User: The target is a DUF1048 domain-containing protein from Paenibacillus, possibly one domain of a longer chain.
Target sequence: MTLRDIFEGKKKWRAHVARVKALPREYQTVYAEIQKYLFKAGPAEVTEGNDLLAGILDLFEEGAGMGKGVLEVTGRDVAAFCDDLIKESSL
Starting nanobody, numbered sequentially from its first residue: QVQLQESGGGLVQPGGSLRLSCAASGFTFSIIILRWYRQAPGEEREFVAFILSKGGYANYADSVKGRFTISRDNGKNTLYLQMNSLKPEDTAVYFCVARLSSGENSWGQGTQVTVSS

Computed backbone of the complex, before any changes:
Amino acid sequence: MTLRDIFEGKKKWRAHVARVKALPREYQTVYAEIQKYLFKAGPAEVTEGNDLLAGILDLFEEGAGMGKGVLEVTGRDVAAFCDDLIKESSL
Amino acid sequence: QVQLQESGGGLVQPGGSLRLSCAASGFTFSIIILRWYRQAPGEEREFVAFILSKGGYANYADSVKGRFTISRDNGKNTLYLQMNSLKPEDTAVYFCVARLSSGENSWGQGTQVTVSS
């Protein structure tokens, strides 16, 4: 493990956080709720890898760029949105 | 409001490959999550894979991980499932499912995949 390996992880996370802070305020609020929910309810590999959070950020950036409110992206039940991403639900 | 139509199913030998397609039409901007489910006769529907409508995040059921690949073509509103190393237990009707921004799901009619020698 090199210094570059250590800083590349931190650099990636800092870049992600900067993208979140660039979102409209309502998106930031819901993102924070999602992050808390996934930490509590998601499998460890989901929360540790941050790949899902990056995917959600991609959706949020698209929605914000289109002028949508955040609940027009997630639906009104944000917990159900999260569950759809972390559970093998029967539909 | 959103219509889904699967295609690409058929009969294939064990170890073979198939590529399923799902064409989405209507109010496709409302699609948030795209999924494949499958159902064998007399069994409950089983999750196969999903992909987000934006970006590349995807996830798979353990039973298909490493063999199946979900993808999409943003320009044509088409969802794909590449199925490799097919086994008899993959035999099922495969459904395309879109989770909409409302929280509702829209289902296709399904396409039959049969893996048999």
The interfaces here are model-generated and the binding effects come from scoring them, so everything below is predicted, not measured. First mutant: is N to I at position 105, in CDR3, something I'd regret ordering, binding-wise?

Model: Probably; binding is predicted to get much worse, so the starting design remains the template. N105 packs on the target's L91, and I105 still does. The losses are elsewhere: the pose shifts, the binder's R35 gives up a side-chain H-bond to the backbone of D84, and K54 no longer packs on D58 and E62. A greasy side chain beside a leucine sounds reasonable, so the local contact doesn't explain the result. The disturbance around it may.

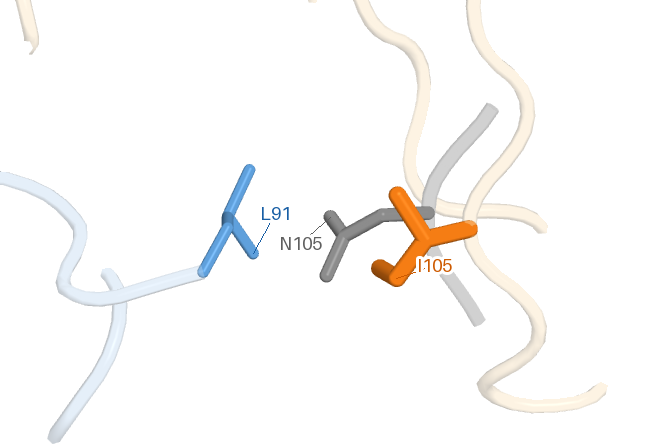
Close-up of N to I at position 105 beside the target's L91, with the old side chain in gray, the new one in orange and the target in blue. In every panel, a dashed line is a polar contact in that particular model; some don't hold up in repeat predictions, and the text doesn't count them.

User: Next is CDR2. Will K to L at position 54 let the binder engage the target more strongly?

Model: Yes, more strongly, by prediction, and L54 is carried forward in the new template. K54 packs on the target's D58, L59 and E62. L54 keeps L59 and E62, drops D58 and adds M66. Nearby, the binder's G55 gains a backbone H-bond to E62, while R35 loses its H-bond to the backbone of D84. The likely reason is that leucine suits the hydrophobic L59 and M66 better than a charged lysine does, even with acidic residues close by.

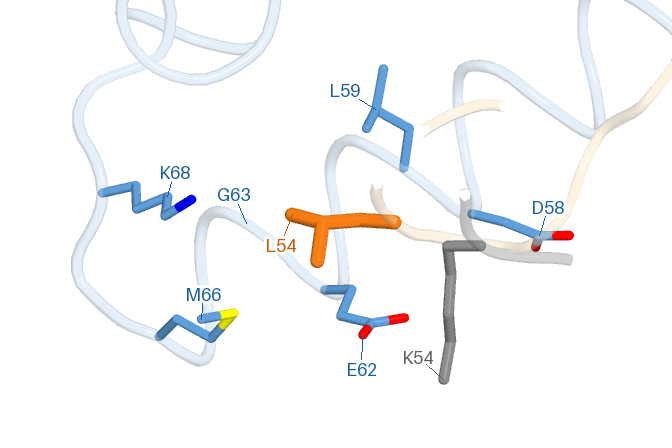
Close-up of K to L at position 54, with the target's D58, L59, E62, G63, M66 and K68.

User: On that template, what is the net effect on binding when S102 in CDR3 is altered to give the S to N variant?

Model: A large net loss in predicted binding; the template stays as it is. S102 makes only a slight contact with the target's R76. For N102 the model doesn't settle on a reliable placement, so there are no new contacts to interpret. Asparagine is also polar but larger, and the extra bulk may be unwelcome here. With so little contact to begin with, the size of the drop is not really explained.

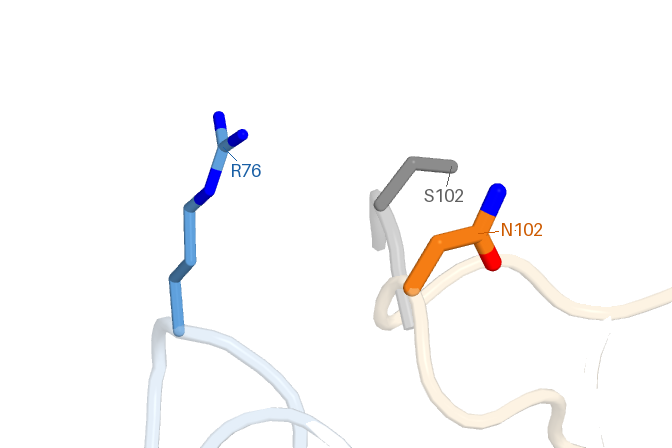
Close-up of S to N at position 102, with the target's R76.

User: How does G to R at position 55, in CDR2, look for binding?

Model: Poor; binding is predicted to deteriorate badly, and the template is kept. The binder's G55 has no side chain to offer, but its backbone H-bonds to the target's E62. With R55, the model finds no dependable arrangement at the interface. An arginine might be expected to like an acidic neighbor, yet that attraction evidently doesn't rescue the mutant. Its bulk, where there was none, is the likelier problem.

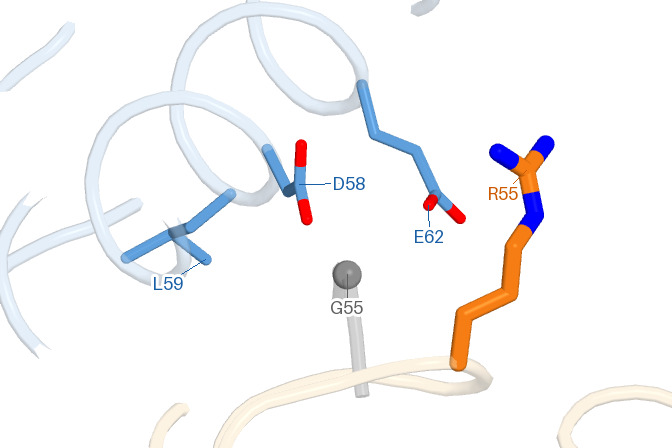
Close-up of G to R at position 55, with the target's D58, L59 and E62.

User: And a much smaller side chain at that spot: is G to S at position 55 something I'd regret ordering, binding-wise?

Model: Probably; binding is again predicted to be much worse, and the template keeps its glycine. The contact at stake is the same backbone H-bond to the target's E62, and again the predicted interface is too uncertain to read. Serine is small and uncharged, so neither great size nor charge is needed to cause trouble. Glycine's backbone is unusually flexible, and the loop may depend on that.

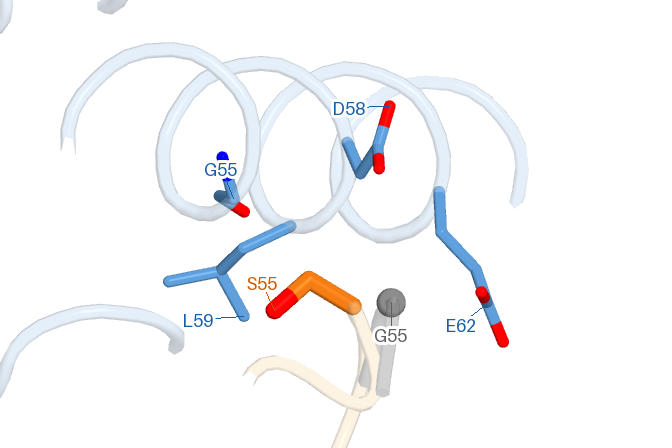
Close-up of G to S at position 55, with the target's G55, D58, L59 and E62.

User: Staying in CDR2, will Y to F at position 57 let the binder engage the target more strongly?

Model: No, much less strongly, according to the prediction, so Y57 stays. It packs on the target's D51, L52 and G55. F57 keeps the aromatic ring and loses only the hydroxyl, yet the modelled complex is no longer trustworthy. The hydroxyl therefore seems to matter, but the listed contacts are packing contacts and don't show why.

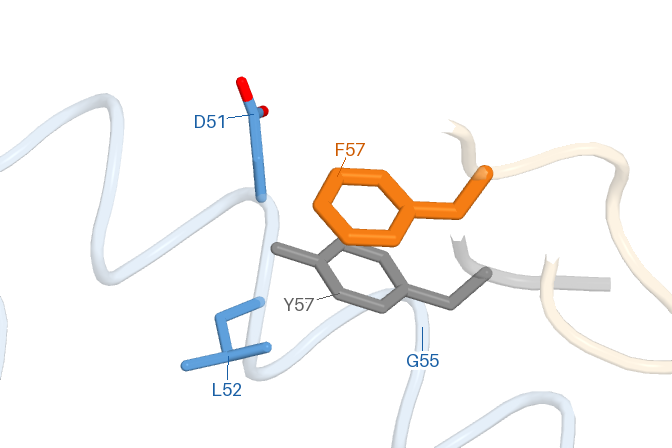
Close-up of Y to F at position 57, with the target's D51, L52 and G55.

User: What is the net effect on binding when the template is altered to give the L to R variant at position 52, also in CDR2?

Model: A net loss in predicted binding, and a large one; the template is unchanged. The binder's L52 packs on the target's L59, F81 and L85, a thoroughly hydrophobic group. R52 leaves the model without a convincing pose. Arginine is long and charged, a poor match for neighbors that offer no opposite charge, which probably accounts for the drop.

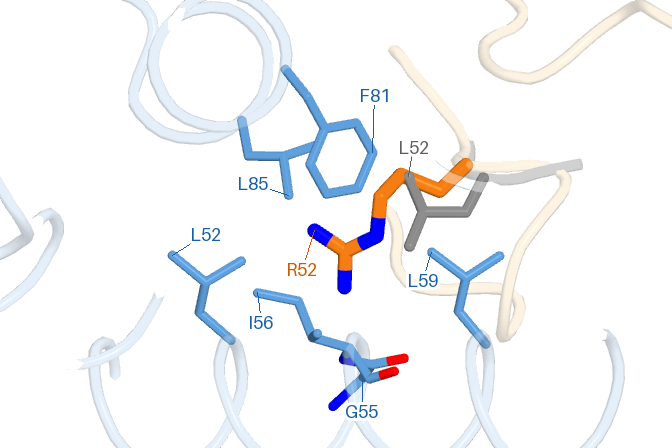
Close-up of L to R at position 52, with the target's L52, G55, I56, L59, F81 and L85.

User: Back to CDR3. How does S to Q at position 102 look for binding?

Model: Poor; binding is predicted to fall sharply, and S102 remains. Here the model does place the mutant, but in a shifted pose. In place of serine's light touch on R76, the backbone of Q102 H-bonds to the target's D51. Elsewhere, the binder's I33 trades F81 for L85, R35 stops packing on D84, and L52 loses L59. One new H-bond apparently doesn't repay that, and the longer side chain may be what pushes the loop out of place.

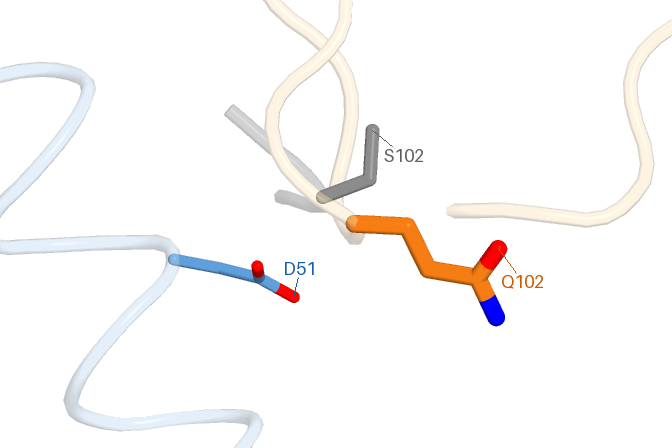
Close-up of S to Q at position 102, with the target's D51.

User: Is I to Y at position 32, in CDR1, something I'd regret ordering, binding-wise?

Model: Probably; predicted binding is far worse, and the template keeps I32. That isoleucine packs on the target's V73 and T74. With Y32, no interface emerges that the model stands behind. Tyrosine is bigger and carries a polar hydroxyl, so it may simply not fit a site that a compact hydrophobic side chain fills.

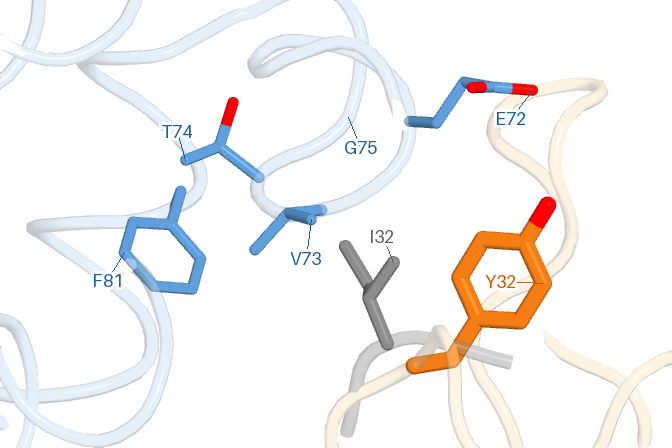
Close-up of I to Y at position 32, with the target's E72, V73, T74, G75 and F81.

User: Will S to N at position 101, in CDR3, let the binder engage the target more strongly?

Model: No, far less strongly, by prediction, so the template stands. S101 lies lightly against the target's L71, E72, G75 and R76. N101 yields no placement worth interpreting. The serine is close to several residues at once, so a larger side chain may crowd them, though this one mutant can't prove it.

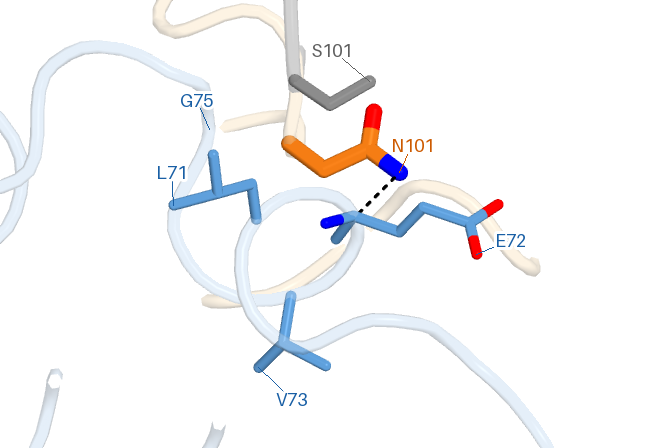
Close-up of S to N at position 101, with the target's L71, E72, V73 and G75.

User: What is the net effect on binding when the template is altered to give the Y to G variant at position 57?

Model: A large net loss in predicted binding; Y57 is retained. The tyrosine's packing on the target's D51, L52 and G55 depends on its side chain, and glycine has none. The model can't commit to a pose for G57. Losing all of that packing surface is a sufficient explanation here.

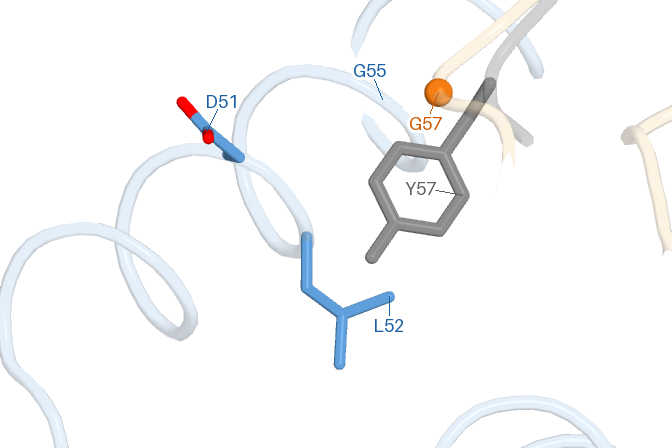
Close-up of Y to G at position 57, with the target's D51, L52 and G55.

User: Now the residue that came in earlier. How does L to S at position 54 look for binding?

Model: Poor; binding is predicted to deteriorate, though less drastically than in many of the other mutants, and L54 stays in the template. L54 packs on the target's L59, E62 and M66. S54 packs on D58 and L59, so E62 and M66 are given up. The pose also shifts: the binder's R35 no longer packs on D84, and L52 swaps F81 for G55. Serine is small and polar, so it probably covers the hydrophobic patch less well.

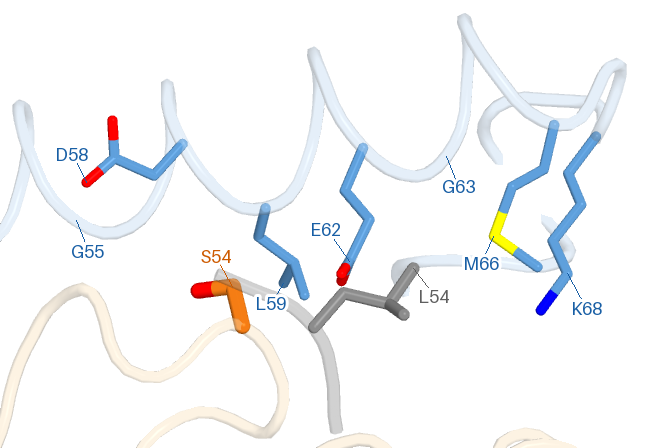
Close-up of L to S at position 54, with the target's G55, D58, L59, E62, G63, M66 and K68.

User: Is R to L at position 35, in CDR1, something I'd regret ordering, binding-wise?

Model: Probably; binding is predicted to be much worse, and the template keeps R35. The arginine packs on the target's D84 and forms a salt bridge with it. L35 has no lasting contact with the target, the pose shifts, and the backbone H-bond from the binder's F29 to K68 disappears as well. Leucine can't replace a positive charge facing an aspartate, which is the likeliest cause.

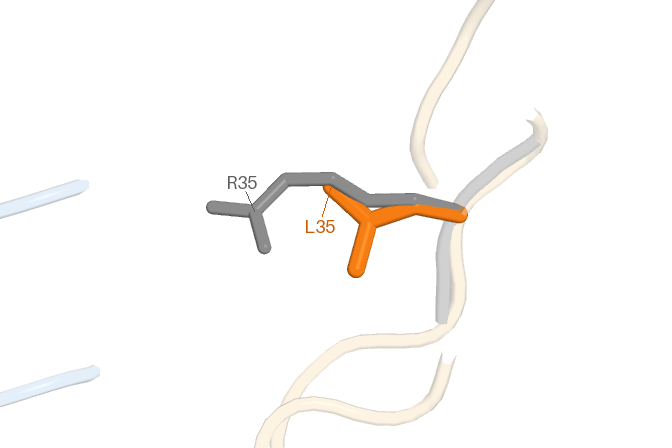
Close-up of R to L at position 35; no target residue is near enough to be drawn.

User: Will S to M at position 102 let the binder engage the target more strongly?

Model: No, less strongly, the prediction says, so S102 stays. The drop is milder than for N or Q at this position. M102 sits in a different pose altogether, packing on the target's K12, W13, H16, N50 and A54, with a backbone H-bond to D51. That is far more local contact than the serine's brush with R76. The gain presumably comes at the expense of the original arrangement.

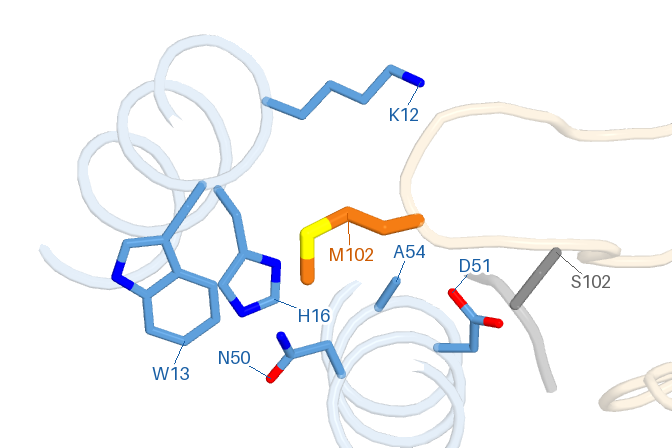
Close-up of S to M at position 102, with the target's K12, W13, H16, N50, D51 and A54.

User: What is the net effect on binding when the template is altered to give the L to Y variant at position 52?

Model: A net loss in predicted binding, again large, with no change to the template. The binder's L52 still has the target's L59, F81 and L85 to cover. Y52 is uncharged and could in principle pack on them, but the model reaches no firm pose. Since R52 fares badly too, excess size is a plausible shared reason, with arginine's charge an added handicap.

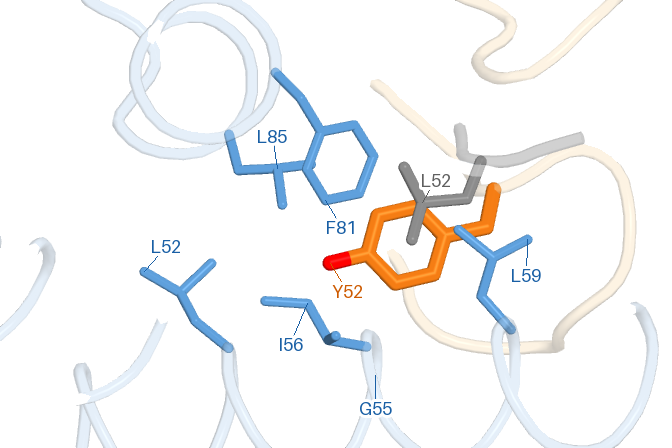
Close-up of L to Y at position 52, with the target's L52, G55, I56, L59, F81 and L85.

User: How does S to W at position 102 look for binding?

Model: Poor; binding is predicted to drop steeply, and the template holds. W102 ends up against the same residues as M102: the target's K12, W13, H16, N50 and A54, plus a backbone H-bond to D51, in a different pose from the template's. A large aromatic side chain finds plenty to touch there, but contact at one position is no substitute for a good overall interface.

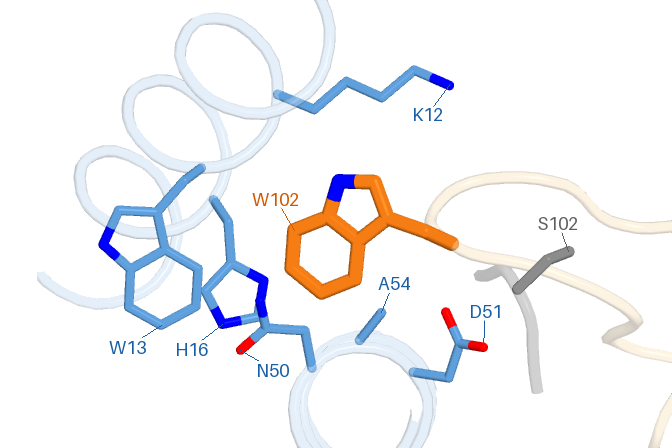
Close-up of S to W at position 102, with the target's K12, W13, H16, N50, D51 and A54.

User: Is Y to Q at position 57 something I'd regret ordering, binding-wise?

Model: Probably; predicted binding is far worse, and Y57 stays put. Glutamine is polar and reasonably long, but it has no aromatic ring to lay against the target's D51, L52 and G55. No settled pose comes out of the model. Taken with F57, this suggests that neither a ring alone nor polarity alone is enough.

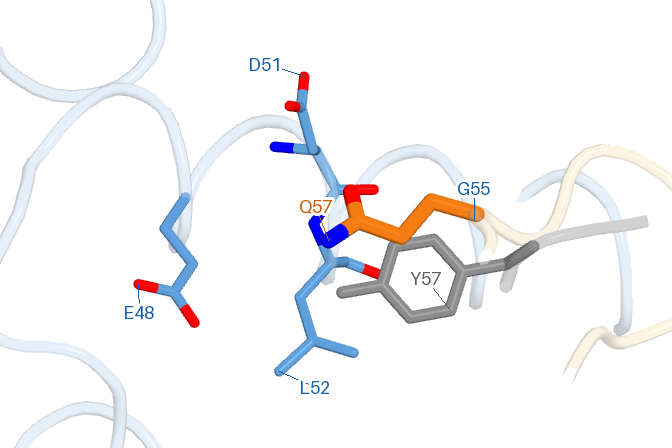
Close-up of Y to Q at position 57, with the target's E48, D51, L52 and G55.

User: Will R to E at position 99, in CDR3, let the binder engage the target more strongly?

Model: No, much less strongly, by prediction; the template keeps R99. That arginine forms a salt bridge with the target's D84. E99 reverses the charge, setting one acid against another, and the model offers no credible interface. Repulsion where there was attraction is the natural inference.

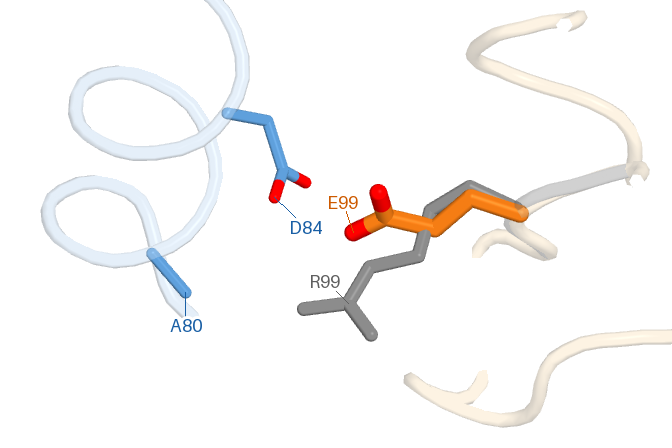
Close-up of R to E at position 99, with the target's A80 and D84.

User: What is the net effect on binding when the template is altered to give the F to D variant at position 29, in CDR1?

Model: A net gain in predicted binding, so D29 joins L54 in the template. F29 makes a backbone H-bond to the target's K68; D29 loses it and only grazes that lysine. Meanwhile, the binder's R35 regains its side-chain H-bond to the backbone of D84, and L52 stops packing on F81. An acidic residue near a lysine is favorable on charge grounds, which may help, but the contacts alone don't fully account for the gain.

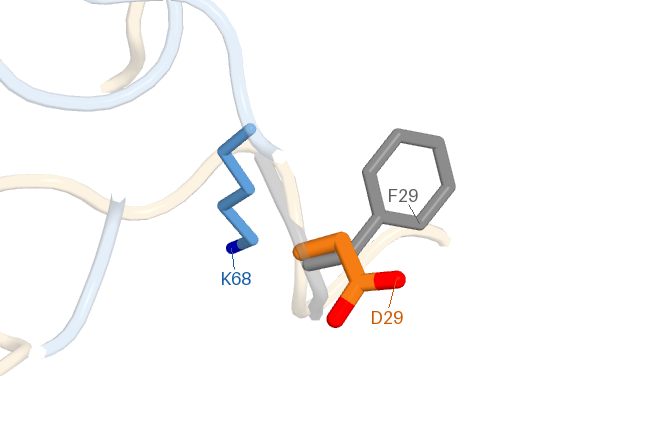
Close-up of F to D at position 29, with the target's K68.

User: Where does that leave the design, and what does this target want from a binder?

Model: That mutant is the best overall. It carries two replacements, K to L at position 54 and F to D at position 29, and is predicted to bind far better than the starting design.
Final sequence: QVQLQESGGGLVQPGGSLRLSCAASGFTDSIIILRWYRQAPGEEREFVAFILSLGGYANYADSVKGRFTISRDNGKNTLYLQMNSLKPEDTAVYFCVARLSSGENSWGQGTQVTVSS

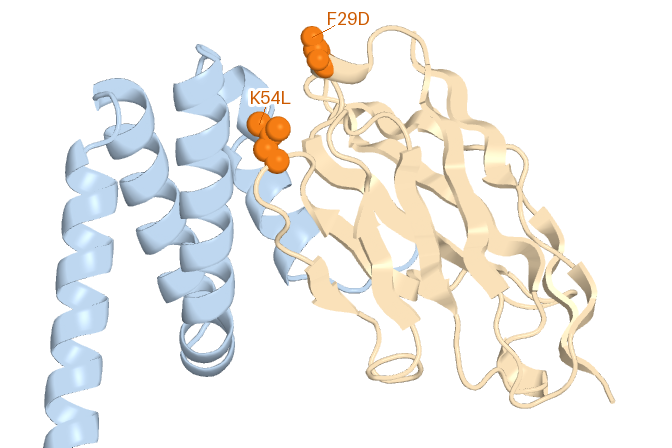
The whole final complex, with the target in pale blue, the binder in pale orange and the side chains that differ from the start as orange spheres.

The predictions favor positive charge facing the target's D84. R35 and R99 both form salt bridges with it, and losing the charge at 35 or reversing it at 99 is costly. Around the target's L59, they favor leucine at positions 52 and 54. At 52, avoid the larger arginine and tyrosine; at 54, leucine is preferred to both lysine and serine. I32 covers V73 and T74, and tyrosine is a poor substitute.

Position 57 wants a complete tyrosine against D51, L52 and G55, since phenylalanine, glutamine and glycine all fall well short, though why the hydroxyl matters is unclear. Position 55 wants glycine, whose backbone H-bonds to E62; even serine is too much. In CDR3, keep serine at 101 and 102. Asparagine fails at both, and at 102 so do glutamine, methionine and tryptophan, even when they gain contacts. At 105, avoid isoleucine.

Near K68, aspartate at 29 is favored over phenylalanine, for reasons only partly visible. I33, F50 and the framework residues Y37, F47 and W107 also touch the target in the final model, but no replacement tests them, so their importance remains open.